Researcher: The target is an FrmR-family DNA-binding transcriptional regulator from Actinomycetes, possibly a single domain. Its site is mostly helical, with hydrophobic patches among charged side chains.

The target sequence is MAEPESARAALNRLKRARGQLDAVIRMVEEGQDCESTVTQLAAVSKALDRAGFTLISSGLRECLADGVDGEAKEDSLKRLEKVFLSLA

The starting 68-residue minibinder is PSKEELEKVDALIIDALTTADAILDAIDDDDDDDDDDDGLIARAVMKSAKNKVLSAIKYRRKLLKKQS

The two are predicted to dock like this:
């Protein structure tokens, strides 16, 4: 059974990244200095990387925790592998 | 290749992911996470887990081919 706690952690990271992105948008609109704005944007990028990792981790653990062997499981695992490779 | 080998590989994947998620959660709870060191640690944790998991998935696929 998939653990809802992993999905909750990913959602929280996404919400945090959303708030940080909103702040960057305001900084650009207000004409704040480049260094401060790009520094905050870098924080958004890091938060999204963590969220992406959590989502893939949740999917992989769910896929493997079934104990069910079969083509559907192996196909899902192959798809998740490809997505994992695409992350930085 | 046996069912036990597949179960061991699956357990290693789950353990690596669970450990990485726990470390990332601890970093996220730190209010000082704007520090460059925390960002470097998080990236290293994710990269290490990604490499271990991808290698294990590849090995897992080889085990399944031996069963066919």
């Amino acid at each position: 059974m998939a653990e809802p706690e992993s999905a909750r952690a990913a959602l929280n990271r996404l919400k945090r990244a959303r708030g940080q992105l909103d702040a960057v948008i305001r900084m650009v609109e207000e004409g704040q200095d480049c260094e401060s704005t790009v520094t905050q944007l870098a924080a958004v990028s890091k938060a999204l990387d963590r969220a992406g990792f959590t989502l893939i981790s949740s999917g992989l653990r769910e896929c493997l925790a079934d104990g069910v062997d079969g083509e559907a499981k192996e196909d899902s695992l192959k798809r998740l592998e490809k997505v994992f490779l695409s992350l930085a | 290749p046996s069912k036990e080998e597949l179960e061991k590989v699956d357990a290693l994947i789950i353990d690596a992911l669970t450990t990485a998620d726990a470390i990332l959660d601890a970093i996220d709870d730190d209010d000082d996470d704007d520090d460059d060191d925390d960002g470097l640690i998080a990236r290293a944790v994710m990269k290490s887990a990604k490499n271990k998991v991808l290698s294990a998935i590849k090995y897992r696929r080889k085990l399944l081919k031996k069963q066919s």

How do they fit together?

Modeller: All structures and binding changes here come from computed predictions of each variant's interface, not from measurement. The binder's first helix lays I13, I14, L17, A20 and L24 along a strip including target L64, L60 and F53, while its acidic residues reach target R13, R50, R61 and K73. Its second helix covers target F53, L77, F84 and L85. Each candidate modifies the parent sequence, meaning the best design so far.

Researcher: What does D21E+I27R+K50R do?

Modeller: It is expected to bind about as well as the parent sequence, which stays. In the first helix, E21 keeps aspartate's hydrogen bond to target S57 and salt bridge to target R61, while R27 finds no lasting partner. In the second, arginine at 50 keeps a hydrogen bond to the backbone of target F84, but trades the one to L87 for contact with A88.

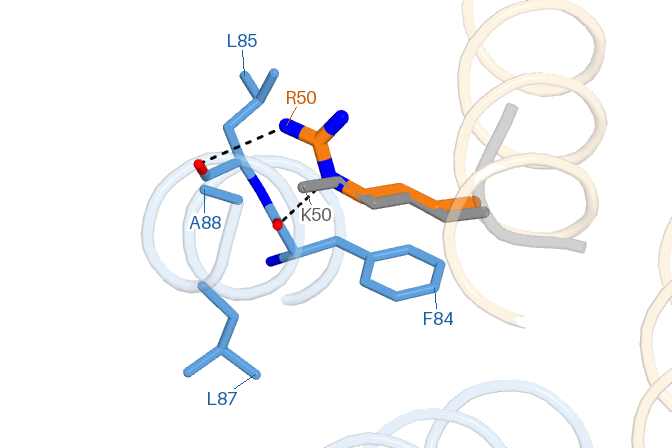
Binder K50R is shown near target F84, L85, L87 and A88, with the old side chain gray, the new orange and the target residues blue. Only one of the repeated predictions is pictured each time, with dashes for its possible hydrogen bonds; a bond that most other predictions lack is treated as absent in the text.

Researcher: And I13L+R60M+R61L?

Modeller: That is expected to be a much weaker binder. Binder I13 originally touches target L64, and the second-helix arginines pair with target E74 and E81. Neutral replacements cannot form those salt bridges, a plausible cost, but the candidate has no reliable placement to inspect.

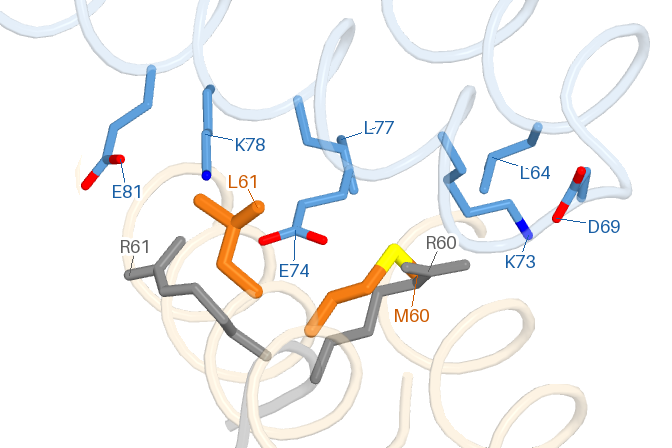
Binder R60M+R61L is shown near target K73, E74, L77 and E81.

Researcher: What about M46D+L54Y, in the second helix?

Modeller: A weaker binder is expected. Methionine rests against target D49, R50 and F53, whereas aspartate gives up that packing and sets a negative charge beside D49, probably repelling it. Tyrosine at 54 still meets target F84 but exchanges L85 for A88.

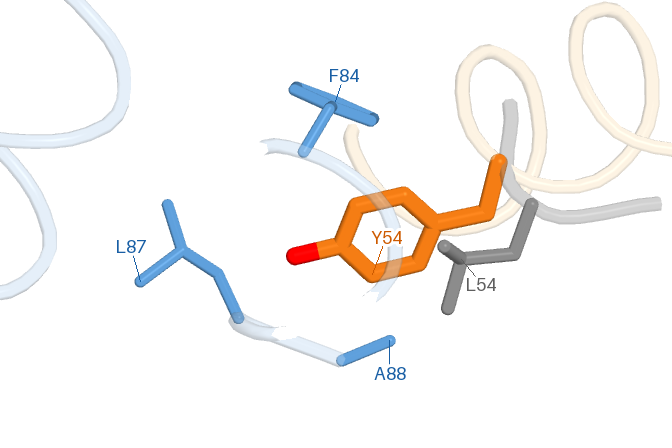
Binder L54Y appears with target F84, L87 and A88, the old binder overlaid on the new pose.

Researcher: How does D21W+L24Y+G39A fare?

Modeller: The prediction is a far weaker binder, with an uncertain position on the target. Tryptophan removes the charge that pairs with target R61, and tyrosine may be too bulky where leucine meets target F53. Binder G39, in the second helix, only grazes the target beforehand.

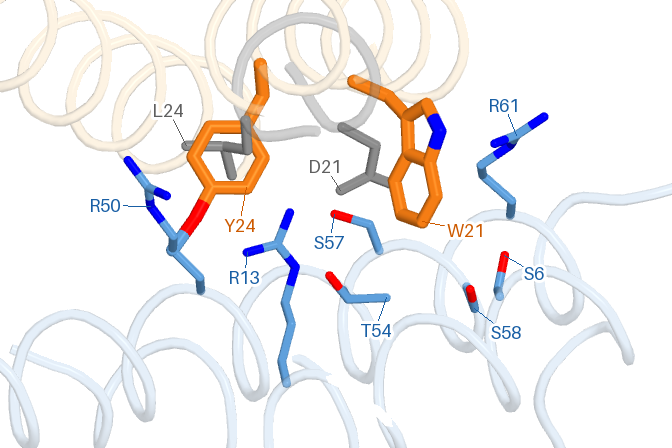
Binder D21W+L24Y is drawn among target residues including R13, R50, S57 and R61.

Researcher: What happens with D25S+L54F+R60H?

Modeller: This candidate is expected to be a weaker binder. Serine loses the salt bridge to target R13, and histidine loses the one to target E74 while staying against L77. Phenylalanine adds target E81 to its contacts with F84 and L85, so the lost charge pairs may outweigh any packing benefit.

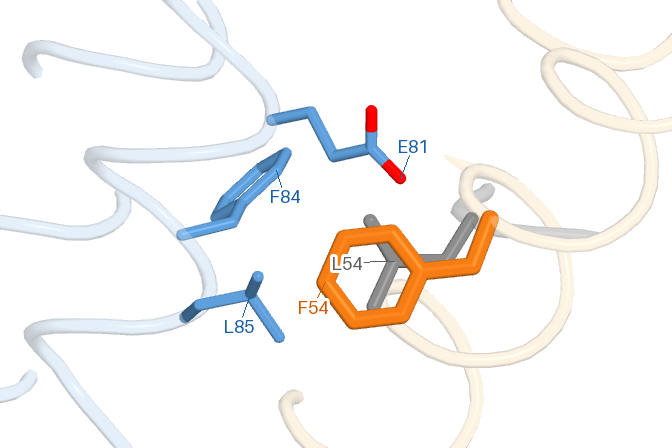
Binder L54F is shown with target E81, F84 and L85.

Researcher: And D21E+L64F?

Modeller: It is expected to be a stronger binder and becomes the parent sequence. Near the end of the binder's second helix, leucine hardly reaches target E74, whereas phenylalanine lies against G70, E71 and E74. Binder E21 retains its links to target S57 and R61. The ring's broader contact is a plausible explanation, although neither substitution is tested alone.

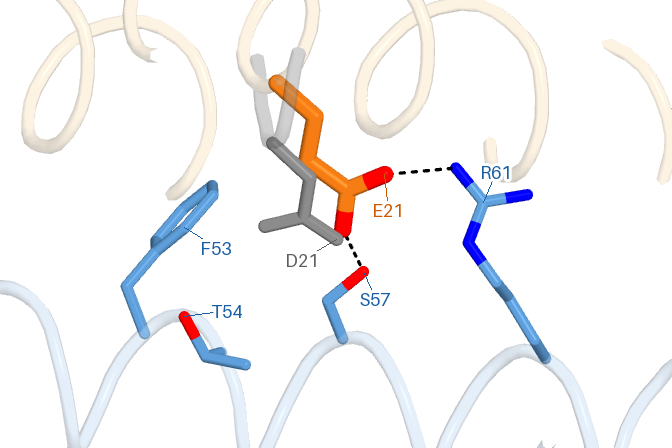
Binder D21E is shown with target F53, T54, S57 and R61.

Researcher: What comes of I13F+L24F+M46T?

Modeller: A much weaker binder is expected, and no dependable arrangement emerges. In the parent sequence, L24 and M46 both meet target R50 and F53, while I13 meets target L64. Rigid rings could crowd these spots, and threonine lacks methionine's reach, but that is inference.

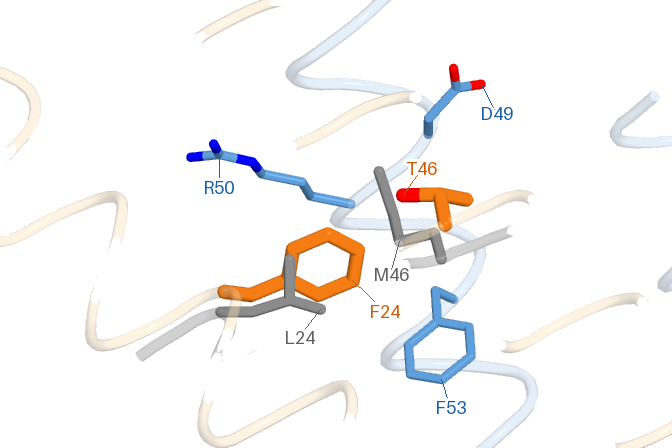
Binder L24F+M46T appears beside target D49, R50 and F53.

Researcher: How about E21D+I57E?

Modeller: The candidate is predicted to be a far weaker binder. Aspartate at 21 keeps the same partners. At 57 in the second helix, isoleucine's hydrocarbon contact with target E81 becomes a meeting of two acids, suggesting repulsion. Binder L54 also loses target F84, and binder F64 loses target G70 and E71.

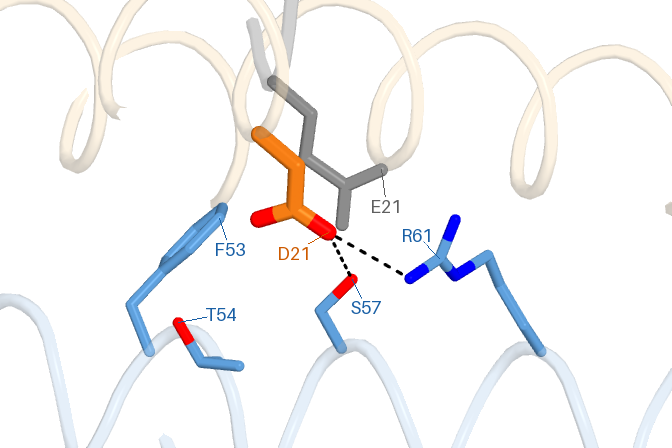
Binder E21D is drawn with target F53, T54, S57 and R61.

Researcher: What does A20L+D28N+F64W give?

Modeller: It is expected to be a much weaker binder. Alanine at 20 sits against target F53, but leucine contacts F84 instead, and binder A49 loses F53 too, hinting at crowding. Neutral asparagine at 28 gives up salt bridges to target R13 and R50. Tryptophan keeps phenylalanine's partners, making it a less obvious cause.

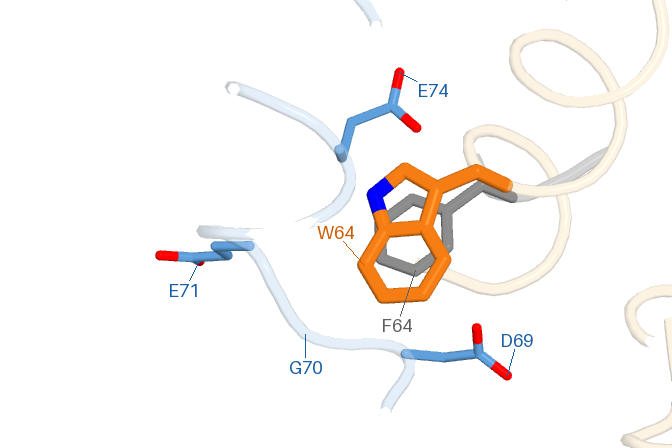
Binder F64W is shown near target D69, G70, E71 and E74.

Researcher: And D28E+R43K+K58R?

Modeller: A stronger binder is expected, so all three substitutions enter the parent sequence. In the second helix, R58 forms a salt bridge with target E81, which lysine only brushes, while K43 makes just glancing contact with target D49. In the first, E28 keeps the bridges to target R13 and R50, and D25 pairs with R13 as well. Better charge pairing may explain the gain, though no single substitution can take the credit.

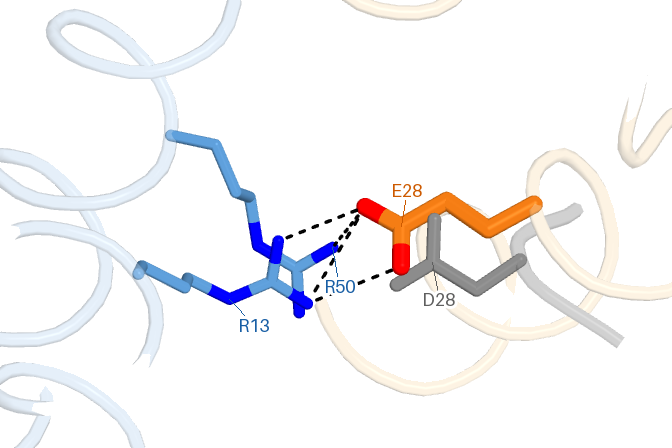
Binder D28E appears with target R13 and R50.

Researcher: What about K50R+F64V?

Modeller: That makes for a weaker binder in the predictions. Valine touches target E74 but misses G70 and E71, which the larger ring covers. Arginine at 50 again lacks lysine's hydrogen bond to the backbone of target L87. Since K50R also appears in a candidate with no overall change, I suspect the valine more.

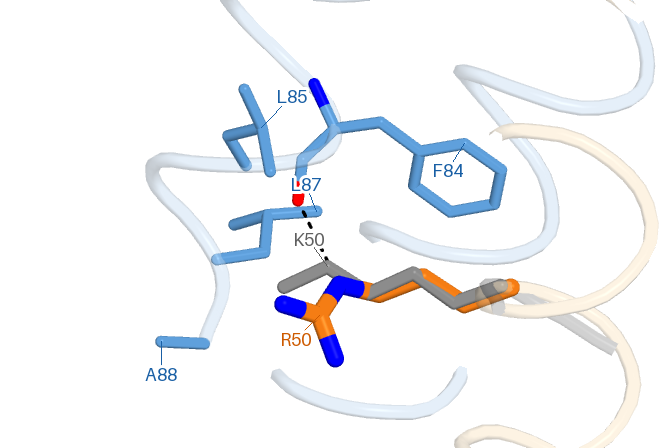
Binder K50R is drawn beside target F84, L85, L87 and A88.

Researcher: How does E21D+R58Q+F64I compare?

Modeller: It is expected to be a far weaker binder than the parent sequence. Glutamine drops the salt bridge to target E81, and isoleucine, like valine, reaches only target E74. Aspartate keeps its partners, though nearby binder L24 and D25 lose target R50. Losses on both helices probably add up.

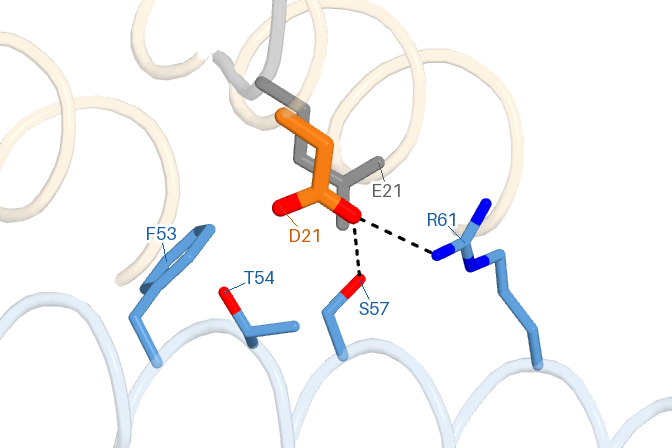
Binder E21D appears near target F53, T54, S57 and R61.

Researcher: What follows from D10A+G39E?

Modeller: A much weaker binder is predicted. Early in the first helix, alanine still touches target L64 but cannot replace aspartate's salt bridge to target K73. Glutamate at 39 gains a bridge to target K46, yet binder I14, K50 and F64 each lose contact with a partner. A new charge pair evidently need not improve the whole interface.

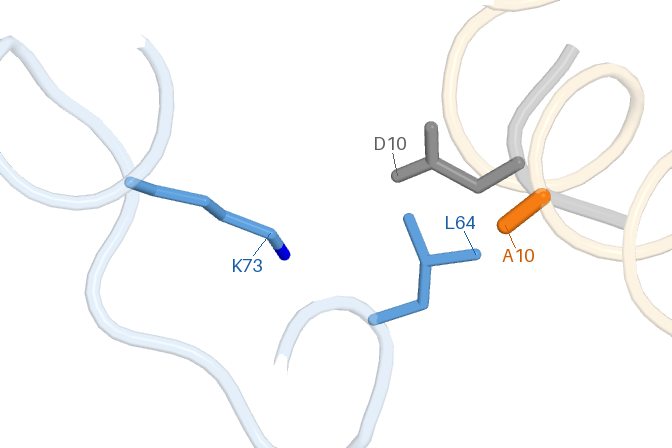
Binder D10A is shown with target L64 and K73.

Researcher: And L17S+M46Y?

Modeller: This one is expected to be a far weaker binder. Leucine in the middle of the first helix nestles against target S57, L60 and R61, whereas serine offers only a hydrogen bond to S57. Tyrosine at 46 keeps target F53 but loses D49 and R50, and binder L24 leaves F53. Poorer central packing is the likely cost.

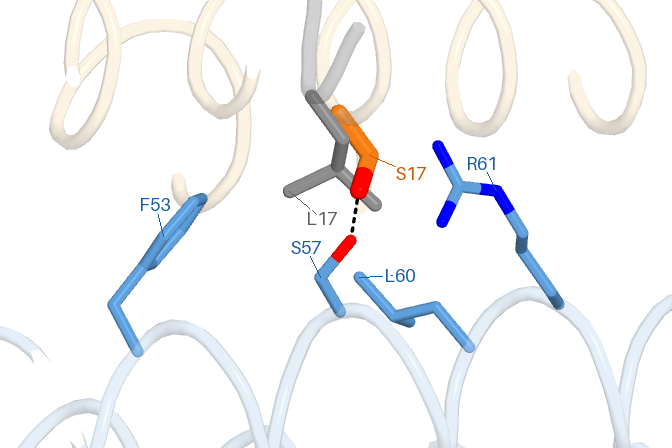
Binder L17S is drawn with target F53, S57, L60 and R61.

Researcher: What is the effect of D36E+R61E?

Modeller: The expectation is a weaker binder. Binder position 36 has no persistent target contact with either acid. Reversing the charge at 61 gains a salt bridge to target K78, but turns attraction to target E81 into probable repulsion. Binder F64 also slips away from target G70 and E71.

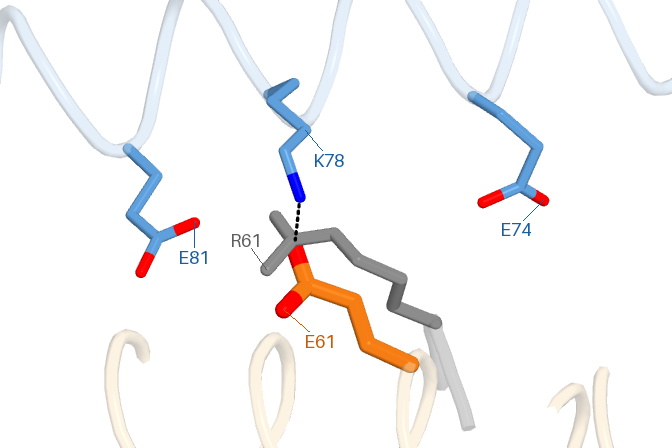
Binder R61E appears with target E74, K78 and E81.

Researcher: How about A20S+D36K+R60Q?

Modeller: It is predicted to be a much weaker binder. Glutamine at 60 escapes arginine's like-charge encounter with target K73 and keeps L77, but loses the packing against K73 and the salt bridge to E74. Serine places a polar group by target F53, which may also be costly. Binder position 36 still has no regular partner.

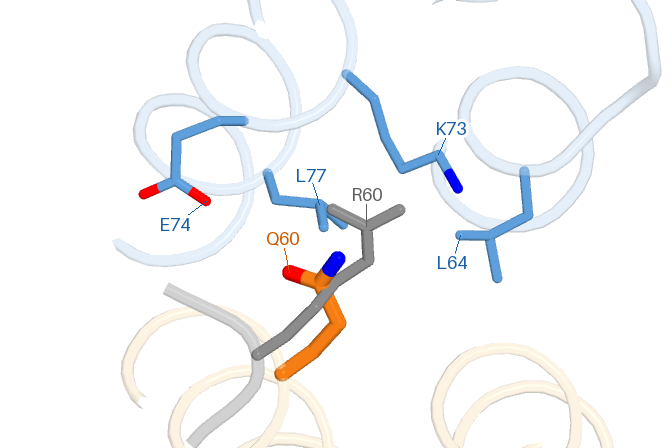
Binder R60Q is shown near target L64, K73, E74 and L77.

Researcher: And T18V+E21R?

Modeller: A far weaker binder is expected. Both original first-helix residues engage target R61, threonine by a hydrogen bond and glutamate by a salt bridge. Valine has no hydroxyl and arginine carries the same charge as R61, which probably explains the loss of both links. The hydrogen bond to target S57 disappears too.

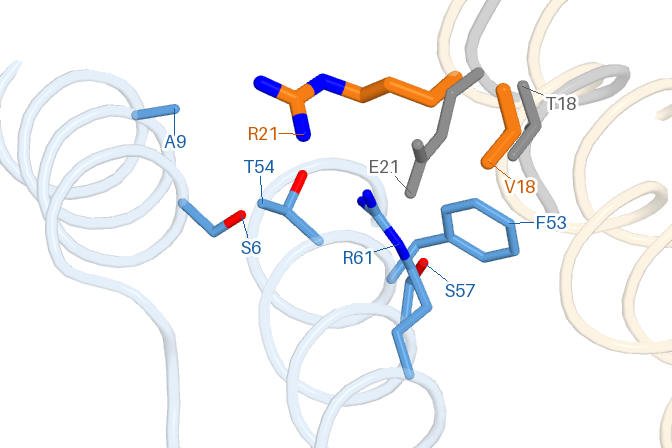
Binder T18V+E21R is drawn among target residues including S6, T54, S57 and R61.

Researcher: Which design is best overall?

Modeller: The one carrying D21E+D28E+R43K+K58R+L64F, which is expected to be a much stronger binder than the start and has a confidently predicted interface.

Its sequence is PSKEELEKVDALIIDALTTAEAILDAIEDDDDDDDDDDGLIAKAVMKSAKNKVLSAIRYRRKLFKKQS

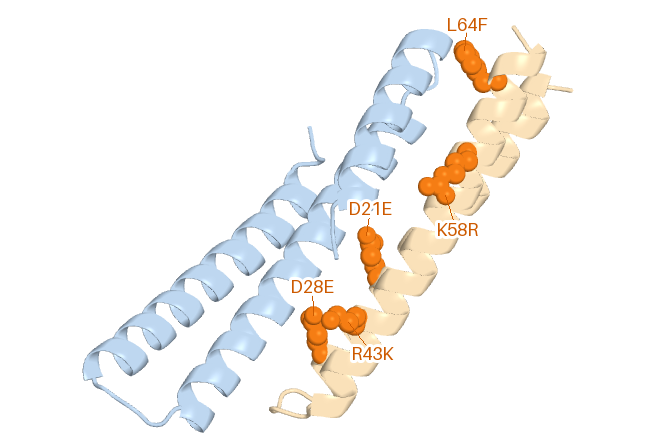
The whole final complex is shown with the target pale blue, the binder pale orange and the side chains that differ from the start as orange spheres.

Researcher: What does this target want from a binder?

Modeller: The predictions favor a closely fitted hydrophobic center bordered by complementary charges, although grouped substitutions leave each position's role an inference. On the binder, that means I13, I14 and L17 along target L60 and L64, small A20 with flexible L24 and M46 around target F53, and V53 and L54 against target F84. Phenylalanine is favored at binder position 64, covering target G70, E71 and E74.

On the first helix, they favor acids at 10 for target K73, at 21 for target R61, and at 25 and 28 for target R13 and R50. On the second, they favor arginines at 58 and 61 for target E81 and at 60 for target E74, with lysine at 50 reaching the target backbone. They argue against placing acids beside target D49 or E81, removing established salt bridges, shrinking binder L17 or F64, and adding bulk around target F53.